Client: The target is a bacterial alpha-1,6-glucosidase domain-containing protein, possibly just one domain of it: NANIKPAPADIAYARDTFRDLLAIRSSSTLFRLRTAEDIKQRLRFFNTGPSQVPTVIAAHIDGKGYAGARFKSITYLINVDKVAQRITVDEEKGRNYQLHPVHTRMTAGDKRVASEAKYDKTTGTYVIPARSAVVFVEN

The starting antibody Fv is: VH: QVQLKESGPGLVAPSQSLSITCTVSGFSLSDVYVSWIRQPPGKGLEWLGVIFLSGYAMYNSAFLSRLSISKDNSKSQVFLKMNSLQTDDTAIYYCVRFEDDRHDVWGAGTTVTVSS VL: DVLMTQTPLSLPVSLGDQASISCRSSQSLEDFEGINYLEWYLQKPGQSPQLLIYKASNRASGVPDRFSGSGSGTDFTLKINRVEAEDLGLYYCFQSIQPPLTFGGGTKLEIK

Predicted complex (target, then binder):
């Protein structure tokens, strides 16, 4: 049925977005923490209590002193909702974040991230486009 | 044969708008990106922007307020519109296929002169 | 914005000479997989630019093997082993990873 067959642009989008996630994973050993102790010390999930936005996963990974990290820290957010989501995390105030470089490349699969994803350091607020995965990094 | 051909107005008065059409053949616009690049007389090359597969466009920030790029896949055409032209916008304007992370095929260019 | 600096601005040569053109970027052009998004173009008199080298060292289709590219990060070089008359013109380096995409200022290869 032509109405459910993906268009060539949809196939390219899925392929390129997956390639981007693989490139982000390979950019830092923080996405491959080696031990349970590393995970306990470095990985912190947000948006987990009764007030959570149920369609958003948000996590911080501390990279200080970790071999191959390449970043001081990372916060990643995954929004599975069909609308953009806003998440405020008080403990994320004051970070010197920028988008992961993969998101801003000409070859980025999800072109919306560079223009629509936001982090406000004053409030600790993130804006994440619909159906997207976004990675912020501090060098 | 892969080809891009620009068609523009030639001469434009200052403060007016520029419209250039790029007609492509030998490939599908739904499969590639297209950049617009210009070259002022006796000067180097300047990237203006790119249009992606989905029709989303990205612009050089220097032109963001007055530049628009769009396309029509069914007509095999890409469009450049630039408002508020000044004499230093005089240049050869190229449309260029961007595929596999490179500008591999260039149009021949169309000369636009901005003068009274 | 990524600034691309080419040297020299003019390179006079005799036919048969080796020519070398330098391009330096203000930021690394290397991604986390080690790919360098640096291109070289030749613009012959009266023509559109044509792609010579992509990803720092790969020759585009139809480009003679006397052209070679090298370098990584912020420092790149284009070499022409035995310059021929058809090689004369303007050479540009170009970065294709960080919008806005930017060209070097150009190097004119000309007969001395």
């Amino acid at each position: 049925n032509a109405n459910i067959k993906p268009a060539p642009a949809d196939i390219a989008y899925a392929r390129d977005t997956f390639r981007d996630l693989l490139a982000i994973r390979s950019s830092s050993t923080l996405f491959r923490l080696r031990t349970a102790e590393d995970i306990k010390q470095r990985l912190r999930f947000f948006n987990t209590g009764p007030s959570q936005v149920p369609t958003v996963i948000a996590a911080h990974i501390d990279g200080k002193g970790y071999a191959g990290a390449r970043f001081k820290s990372i916060t990643y957010l995954i929004n599975v909702d069909k609308v953009a989501q806003r998440i405020t995390v008080d403990e994320e105030k004051g970070r010197n974040y920028q988008l992961h470089p993969v998101h801003t490349r000409m070859t980025a699969g999800d072109k919306r991230v560079a223009s629509e994803a936001k982090y406000d350091k004053t409030t600790g607020t993130y804006v994440i486009p619909a159906r997207s995965a976004v990675v912020f990094v501090e060098n | 044969q892969v080809q891009l051909k620009e068609s523009g107005p030639g001469l434009v008065a200052p403060s007016q708008s520029l419209s250039i059409t790029c007609t492509v053949s030998g490939f599908s616009l739904s499969d590639v990106y297209v950049s617009w690049i210009r070259q002022p007389p006796g000067k180097g090359l300047e990237w203006l922007g790119v249009i992606f597969l989905s029709g989303y466009a990205m612009y050089n920030s220097a032109f963001l307020s007055r530049l628009s790029i769009s396309k029509d896949n069914s007509k095999s055409q890409v469009f450049l519109k630039m408002n508020s032209l000044q004499t230093d916008d005089t240049a050869i304007y190229y449309c260029v296929r961007f595929e596999d992370d490179r500008h591999d095929v260039w149009g021949a260019g169309t000369t636009v002169t901005v003068s009274s | 914005d990524v600034l691309m600096t080419q040297t020299p601005l003019s390179l006079p040569v005799s036919l048969g000479d080796q020519a070398s053109i330098s391009c330096r970027s203000s930021q690394s052009l290397e991604d986390f997989e080690g790919i360098n998004y640096l291109e070289w173009y030749l613009q012959k008199p009266g023509q559109s630019p044509q792609l010579l080298i992509y990803k720092a060292s790969n020759r585009a289709s139809g480009v003679p093997d006397r052209f070679s590219g090298s370098g990584s990060g912020t420092d790149f070089t284009l070499k022409i082993n035995r310059v021929e008359a058809e090689d004369l013109g303007l050479y540009y380096c170009f970065q294709s990873i960080q919008p806005p995409l930017t060209f070097g200022g150009g190097t004119k290869l000309e007969i001395k």

What is the site like?

Consultant: It includes a loop bearing Arg105, Met106, Thr107, Lys111 and Arg112, bordered by helical residues such as Ala23, Pro101, Thr104 and Glu116. Every structure and outcome here is computed, not measured. Antibody residues are marked VH or VL and numbered sequentially along each chain; unmarked residues are the target's.

Client: True or false: VL P99I, in CDR-L3, strengthens predicted binding.

Consultant: True, and it becomes the current lead. The starting Fv cannot be placed reliably on the target. Now VL Ile99 rests against Met106 and forms a backbone-to-backbone hydrogen bond with Thr104. Proline lacks an amide hydrogen and restricts the backbone, so replacing it plausibly permits this pairing.

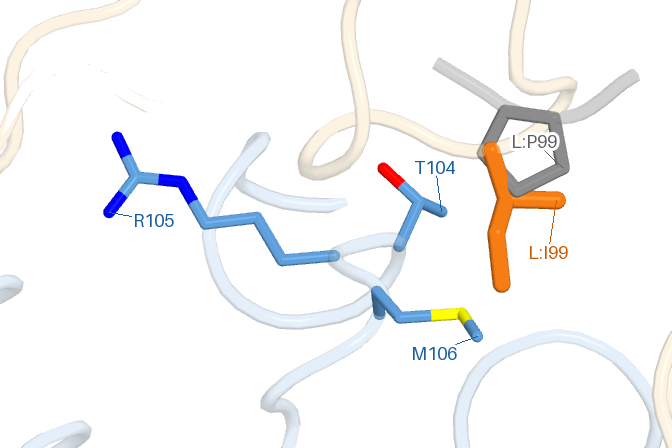
VL P99I beside Thr104, Arg105 and Met106, with the old side chain gray, the new one orange and target residues blue. Only one of the repeated predictions is pictured each time, with dashes for its possible hydrogen bonds; a bond that most other predictions lack is treated as absent in the text.

Client: Which direction does predicted affinity move with VH S54K, in CDR-H2?

Consultant: Sharply upward, so the change is kept. Neither serine nor lysine touches the target consistently, so direct contacts don't explain the gain.

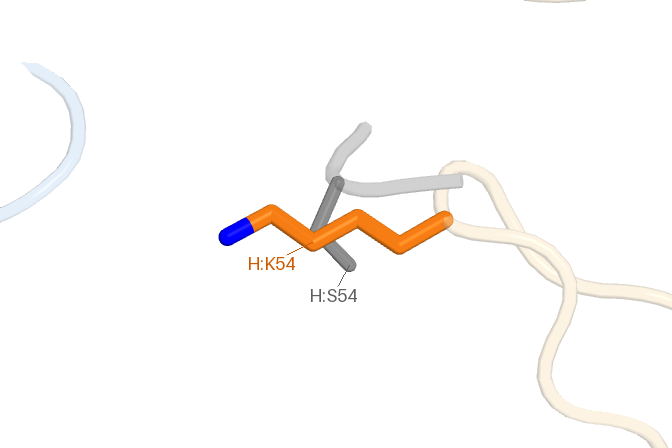
VH S54K, with no target residue near enough to draw.

Client: Which way does modelled binding move with VH F52M, in the same loop?

Consultant: Steeply downward. VH Phe52 lies against Met106 and Lys111, whereas the mutant has no dependable binding mode. A flexible chain may substitute poorly for a flat, rigid ring.

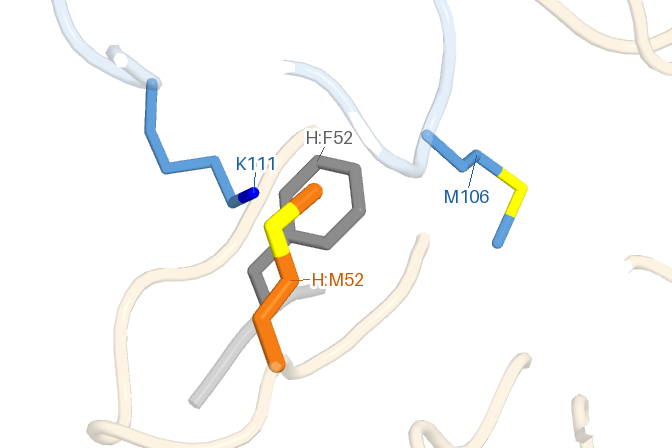
VH F52M beside Met106 and Lys111.

Client: Assume VH F52L is introduced instead. Is binding predicted to drop?

Consultant: Yes, heavily. The ring against Met106 and Lys111 is gone again, and the placement turns uncertain. Hydrophobicity alone seems insufficient, and VH Phe52 stays.

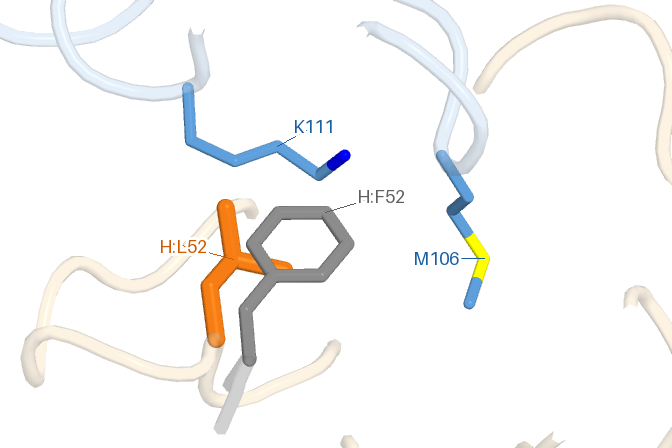
VH F52L beside Met106 and Lys111.

Client: True or false: VH F98Y in CDR-H3, together with VL L101S in CDR-L3, improves predicted binding.

Consultant: False; it gets much weaker, and the pair is set aside. Both original residues touch Met106, and the mutant has no convincing placement. Each change adds polarity near a nonpolar side chain, but this mutant alone cannot separate their effects.

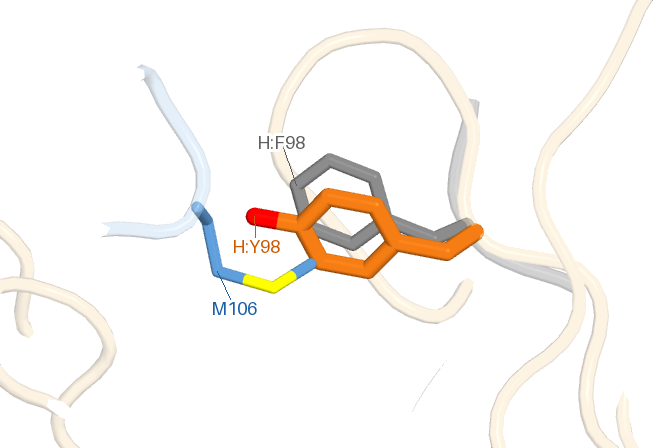
VH F98Y near Met106, with the mutant laid onto the earlier design's pose.

Client: Where does computed affinity go with VH V50H, in CDR-H2?

Consultant: Far downward. VH Val50 nestles against Met106; with histidine, the complex is no longer well defined. A larger, more polar ring probably fits badly there.

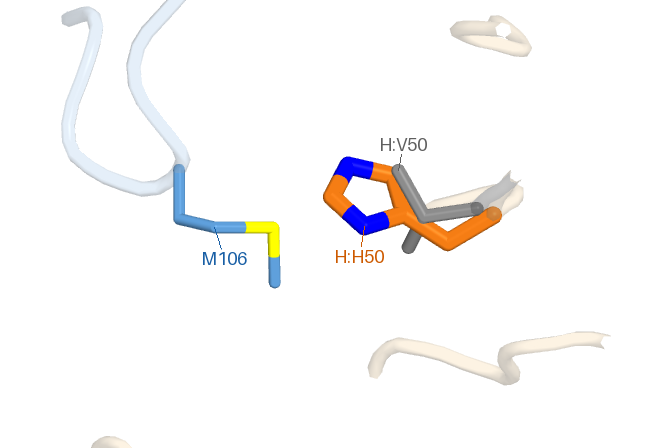
VH V50H near Met106, with the mutant overlaid on the earlier design's pose.

Client: And which direction does predicted binding move with VH V50M?

Consultant: Far downward too, so VH Val50 remains. The methionine still reaches Met106, but contacts shift elsewhere. VL Gln98 trades packing against Pro101 for Arg105, VL Ile97 leaves Thr107, and VL Glu33 loses its salt bridge to Arg19. Both replacements suggest there is little spare room.

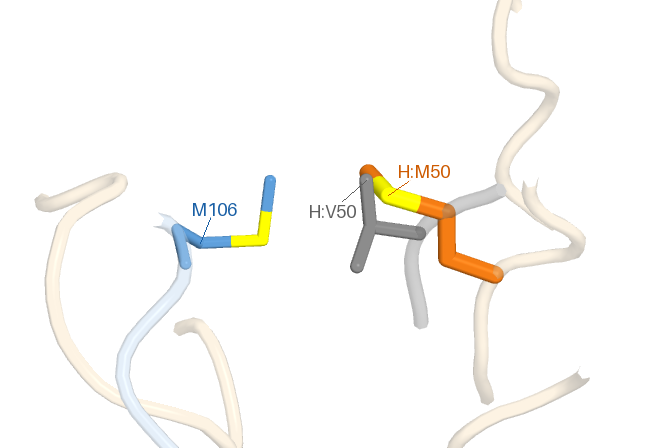
VH V50M beside Met106.

Client: Suppose CDR-H2 takes VH Y56K. Is binding expected to drop?

Consultant: Yes, greatly. VH Tyr56 lies along Lys111 and Arg112. Lysine exchanges that for a salt bridge with Glu116, while the bridge from VL Glu33 to Arg19 disappears. The new charge pair apparently cannot replace what tyrosine provides.

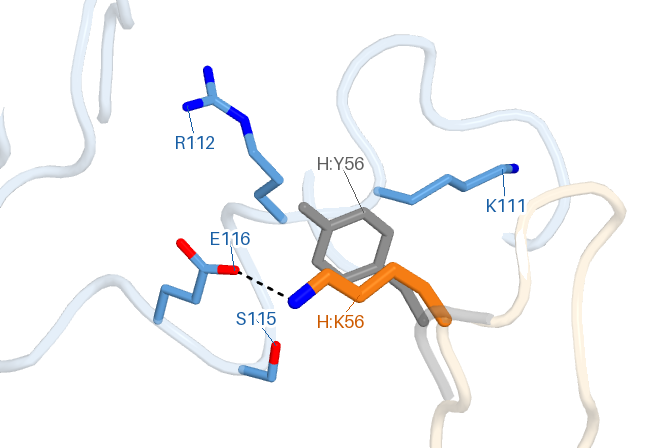
VH Y56K with Lys111, Arg112, Ser115 and Glu116.

Client: True or false: VH Y56F strengthens modelled binding.

Consultant: False; it weakens greatly, and VH Tyr56 is retained. The ring still meets Lys111 and Arg112, though VL Ile99 stops packing against Thr104. The hydroxyl seems to matter, but the contacts don't show why.

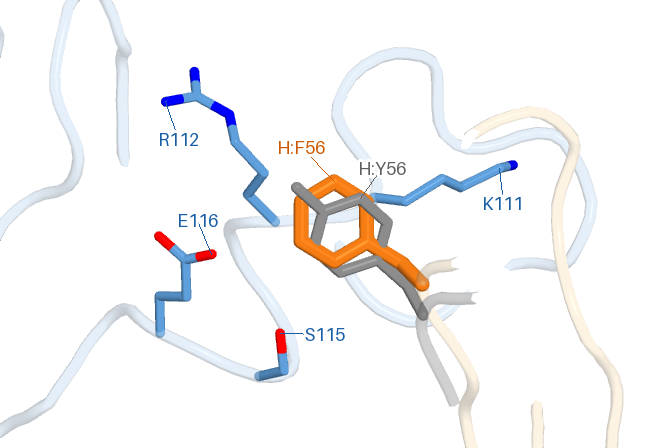
VH Y56F with Lys111, Arg112, Ser115 and Glu116.

Client: Which direction does predicted affinity move with VH F98Y alone?

Consultant: Upward, and it joins the current lead. Either ring contacts Met106, leaving the hydroxyl's benefit unexplained. This points to VL L101S as the likely liability in the earlier pair, perhaps because serine removes nonpolar cover from Met106.

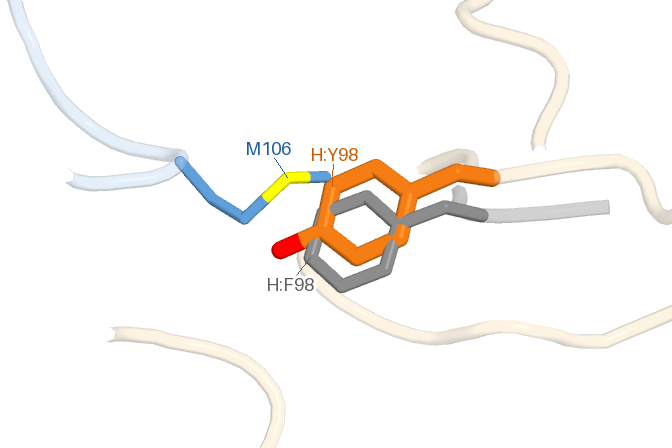
VH F98Y beside Met106.

Client: Which way does computed binding move with VL E33W, in CDR-L1?

Consultant: Nowhere much; it stays about flat, and the change isn't kept. Glutamate and tryptophan both lean on Arg19, which suggests a negative charge is not essential here.

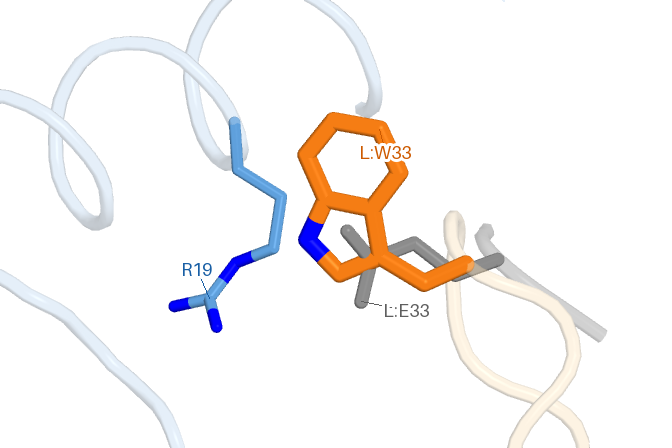
VL E33W beside Arg19.

Client: Assume VL F32E in CDR-L1 and VL I97L in CDR-L3 come together. Is binding predicted to drop?

Consultant: No, it's predicted to rise, and both are carried forward. VL Phe32 touches Leu22, Ala23 and Ser26; glutamate keeps only Ala23 of these but adds a salt bridge to Arg105. VL Leu97 preserves the packing against Arg105 and the backbone hydrogen bond with Met106, while letting go of Thr107.

Elsewhere, VH Phe52 leaves Met106, VL Gln98 loses a hydrogen bond to Arg105, and VL Ile99 loses its packing against Thr104. The salt bridge may outweigh these losses, but neither change can be credited separately.

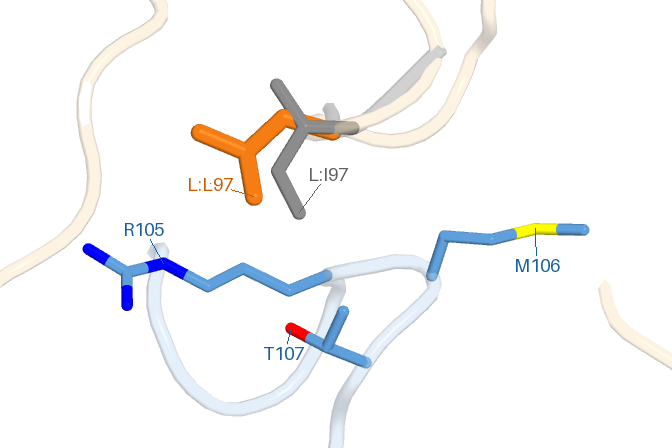
VL I97L with Arg105, Met106 and Thr107.

Client: True or false: VL L101P, in CDR-L3, strengthens predicted binding.

Consultant: False; it falls a long way, so the current lead stands. Proline still touches Met106, as leucine does, but VL Gln98 loses its hydrogen bond to the Thr104 backbone and VL Ile99 picks up contact with Arg105. Proline may distort the loop.

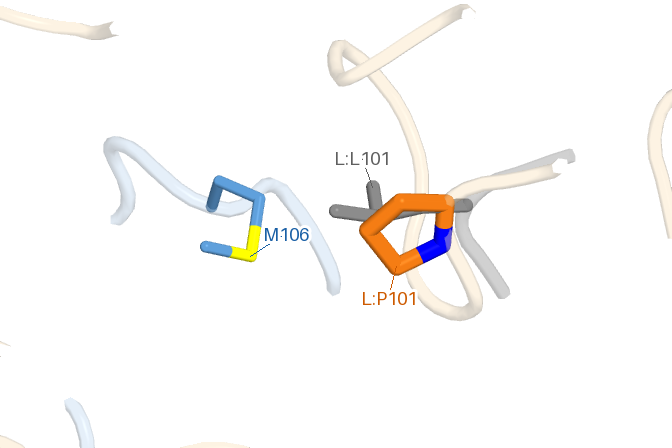
VL L101P beside Met106.

Client: Where does modelled affinity go with VH S35G in CDR-H1 plus the reversion VL I99P?

Consultant: Steeply downward, and neither is kept. VH Ser35 only grazes Met106, and glycine makes no lasting contact. VL Pro99 sits against Thr104 and Arg105, without isoleucine's backbone bond to Thr104 or its contact with Met106. VL Gln98 also loses its bond to the Thr104 backbone, and VH Met58 leaves Lys111. The earlier VL P99I result makes proline the likelier cause, though glycine may contribute.

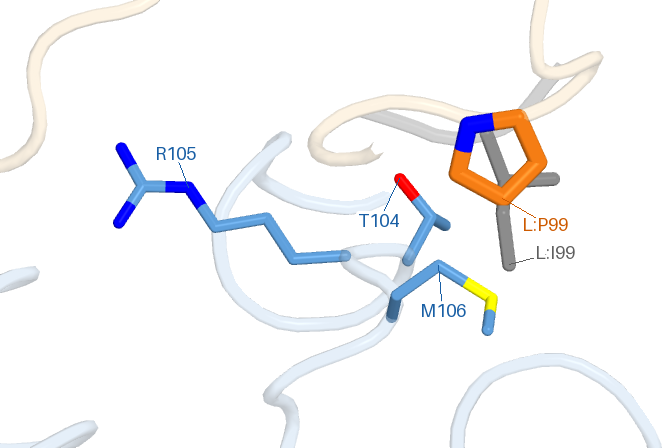
VL I99P with Thr104, Arg105 and Met106.

Client: Which design comes out best overall?

Consultant: The one with VH S54K and F98Y plus VL F32E, I97L and P99I. It has a confidently modelled interface and is predicted to bind far better than the start: VH: QVQLKESGPGLVAPSQSLSITCTVSGFSLSDVYVSWIRQPPGKGLEWLGVIFLKGYAMYNSAFLSRLSISKDNSKSQVFLKMNSLQTDDTAIYYCVRYEDDRHDVWGAGTTVTVSS VL: DVLMTQTPLSLPVSLGDQASISCRSSQSLEDEEGINYLEWYLQKPGQSPQLLIYKASNRASGVPDRFSGSGSGTDFTLKINRVEAEDLGLYYCFQSLQIPLTFGGGTKLEIK

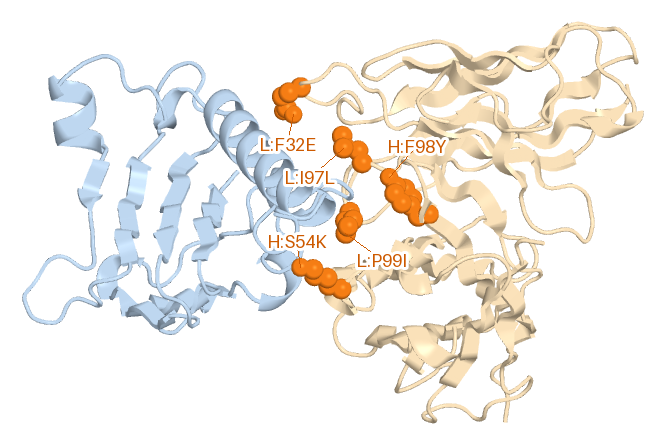
The final complex, with the target pale blue, the antibody pale orange and side chains that differ from the start as orange spheres.

Client: So what does this target want from a binder?

Consultant: The predictions favor a nonpolar enclosure for Met106, built from small VH Val50, aromatic VH Tyr98, and aliphatic VL Ile99 and VL Leu101. Beside it, CDR-L3 hydrogen-bonds to the target's backbone: VL Leu97 to Met106, VL Gln98 to Pro101 and Thr104, and VL Ile99 to Thr104.

They also favor rings against the long basic side chains, with VH Phe52 on Lys111 and VH Tyr56, hydroxyl included, on Lys111 and Arg112. Acidic VL Glu32 near Arg105 is favored in company with VL Leu97, and VH Lys54 helps for reasons unclear.

They argue against proline at VL 99 or 101, bulkier residues at VH 50, losing the ring at VH 52, replacing VH Tyr56, and probably a small polar residue at VL 101.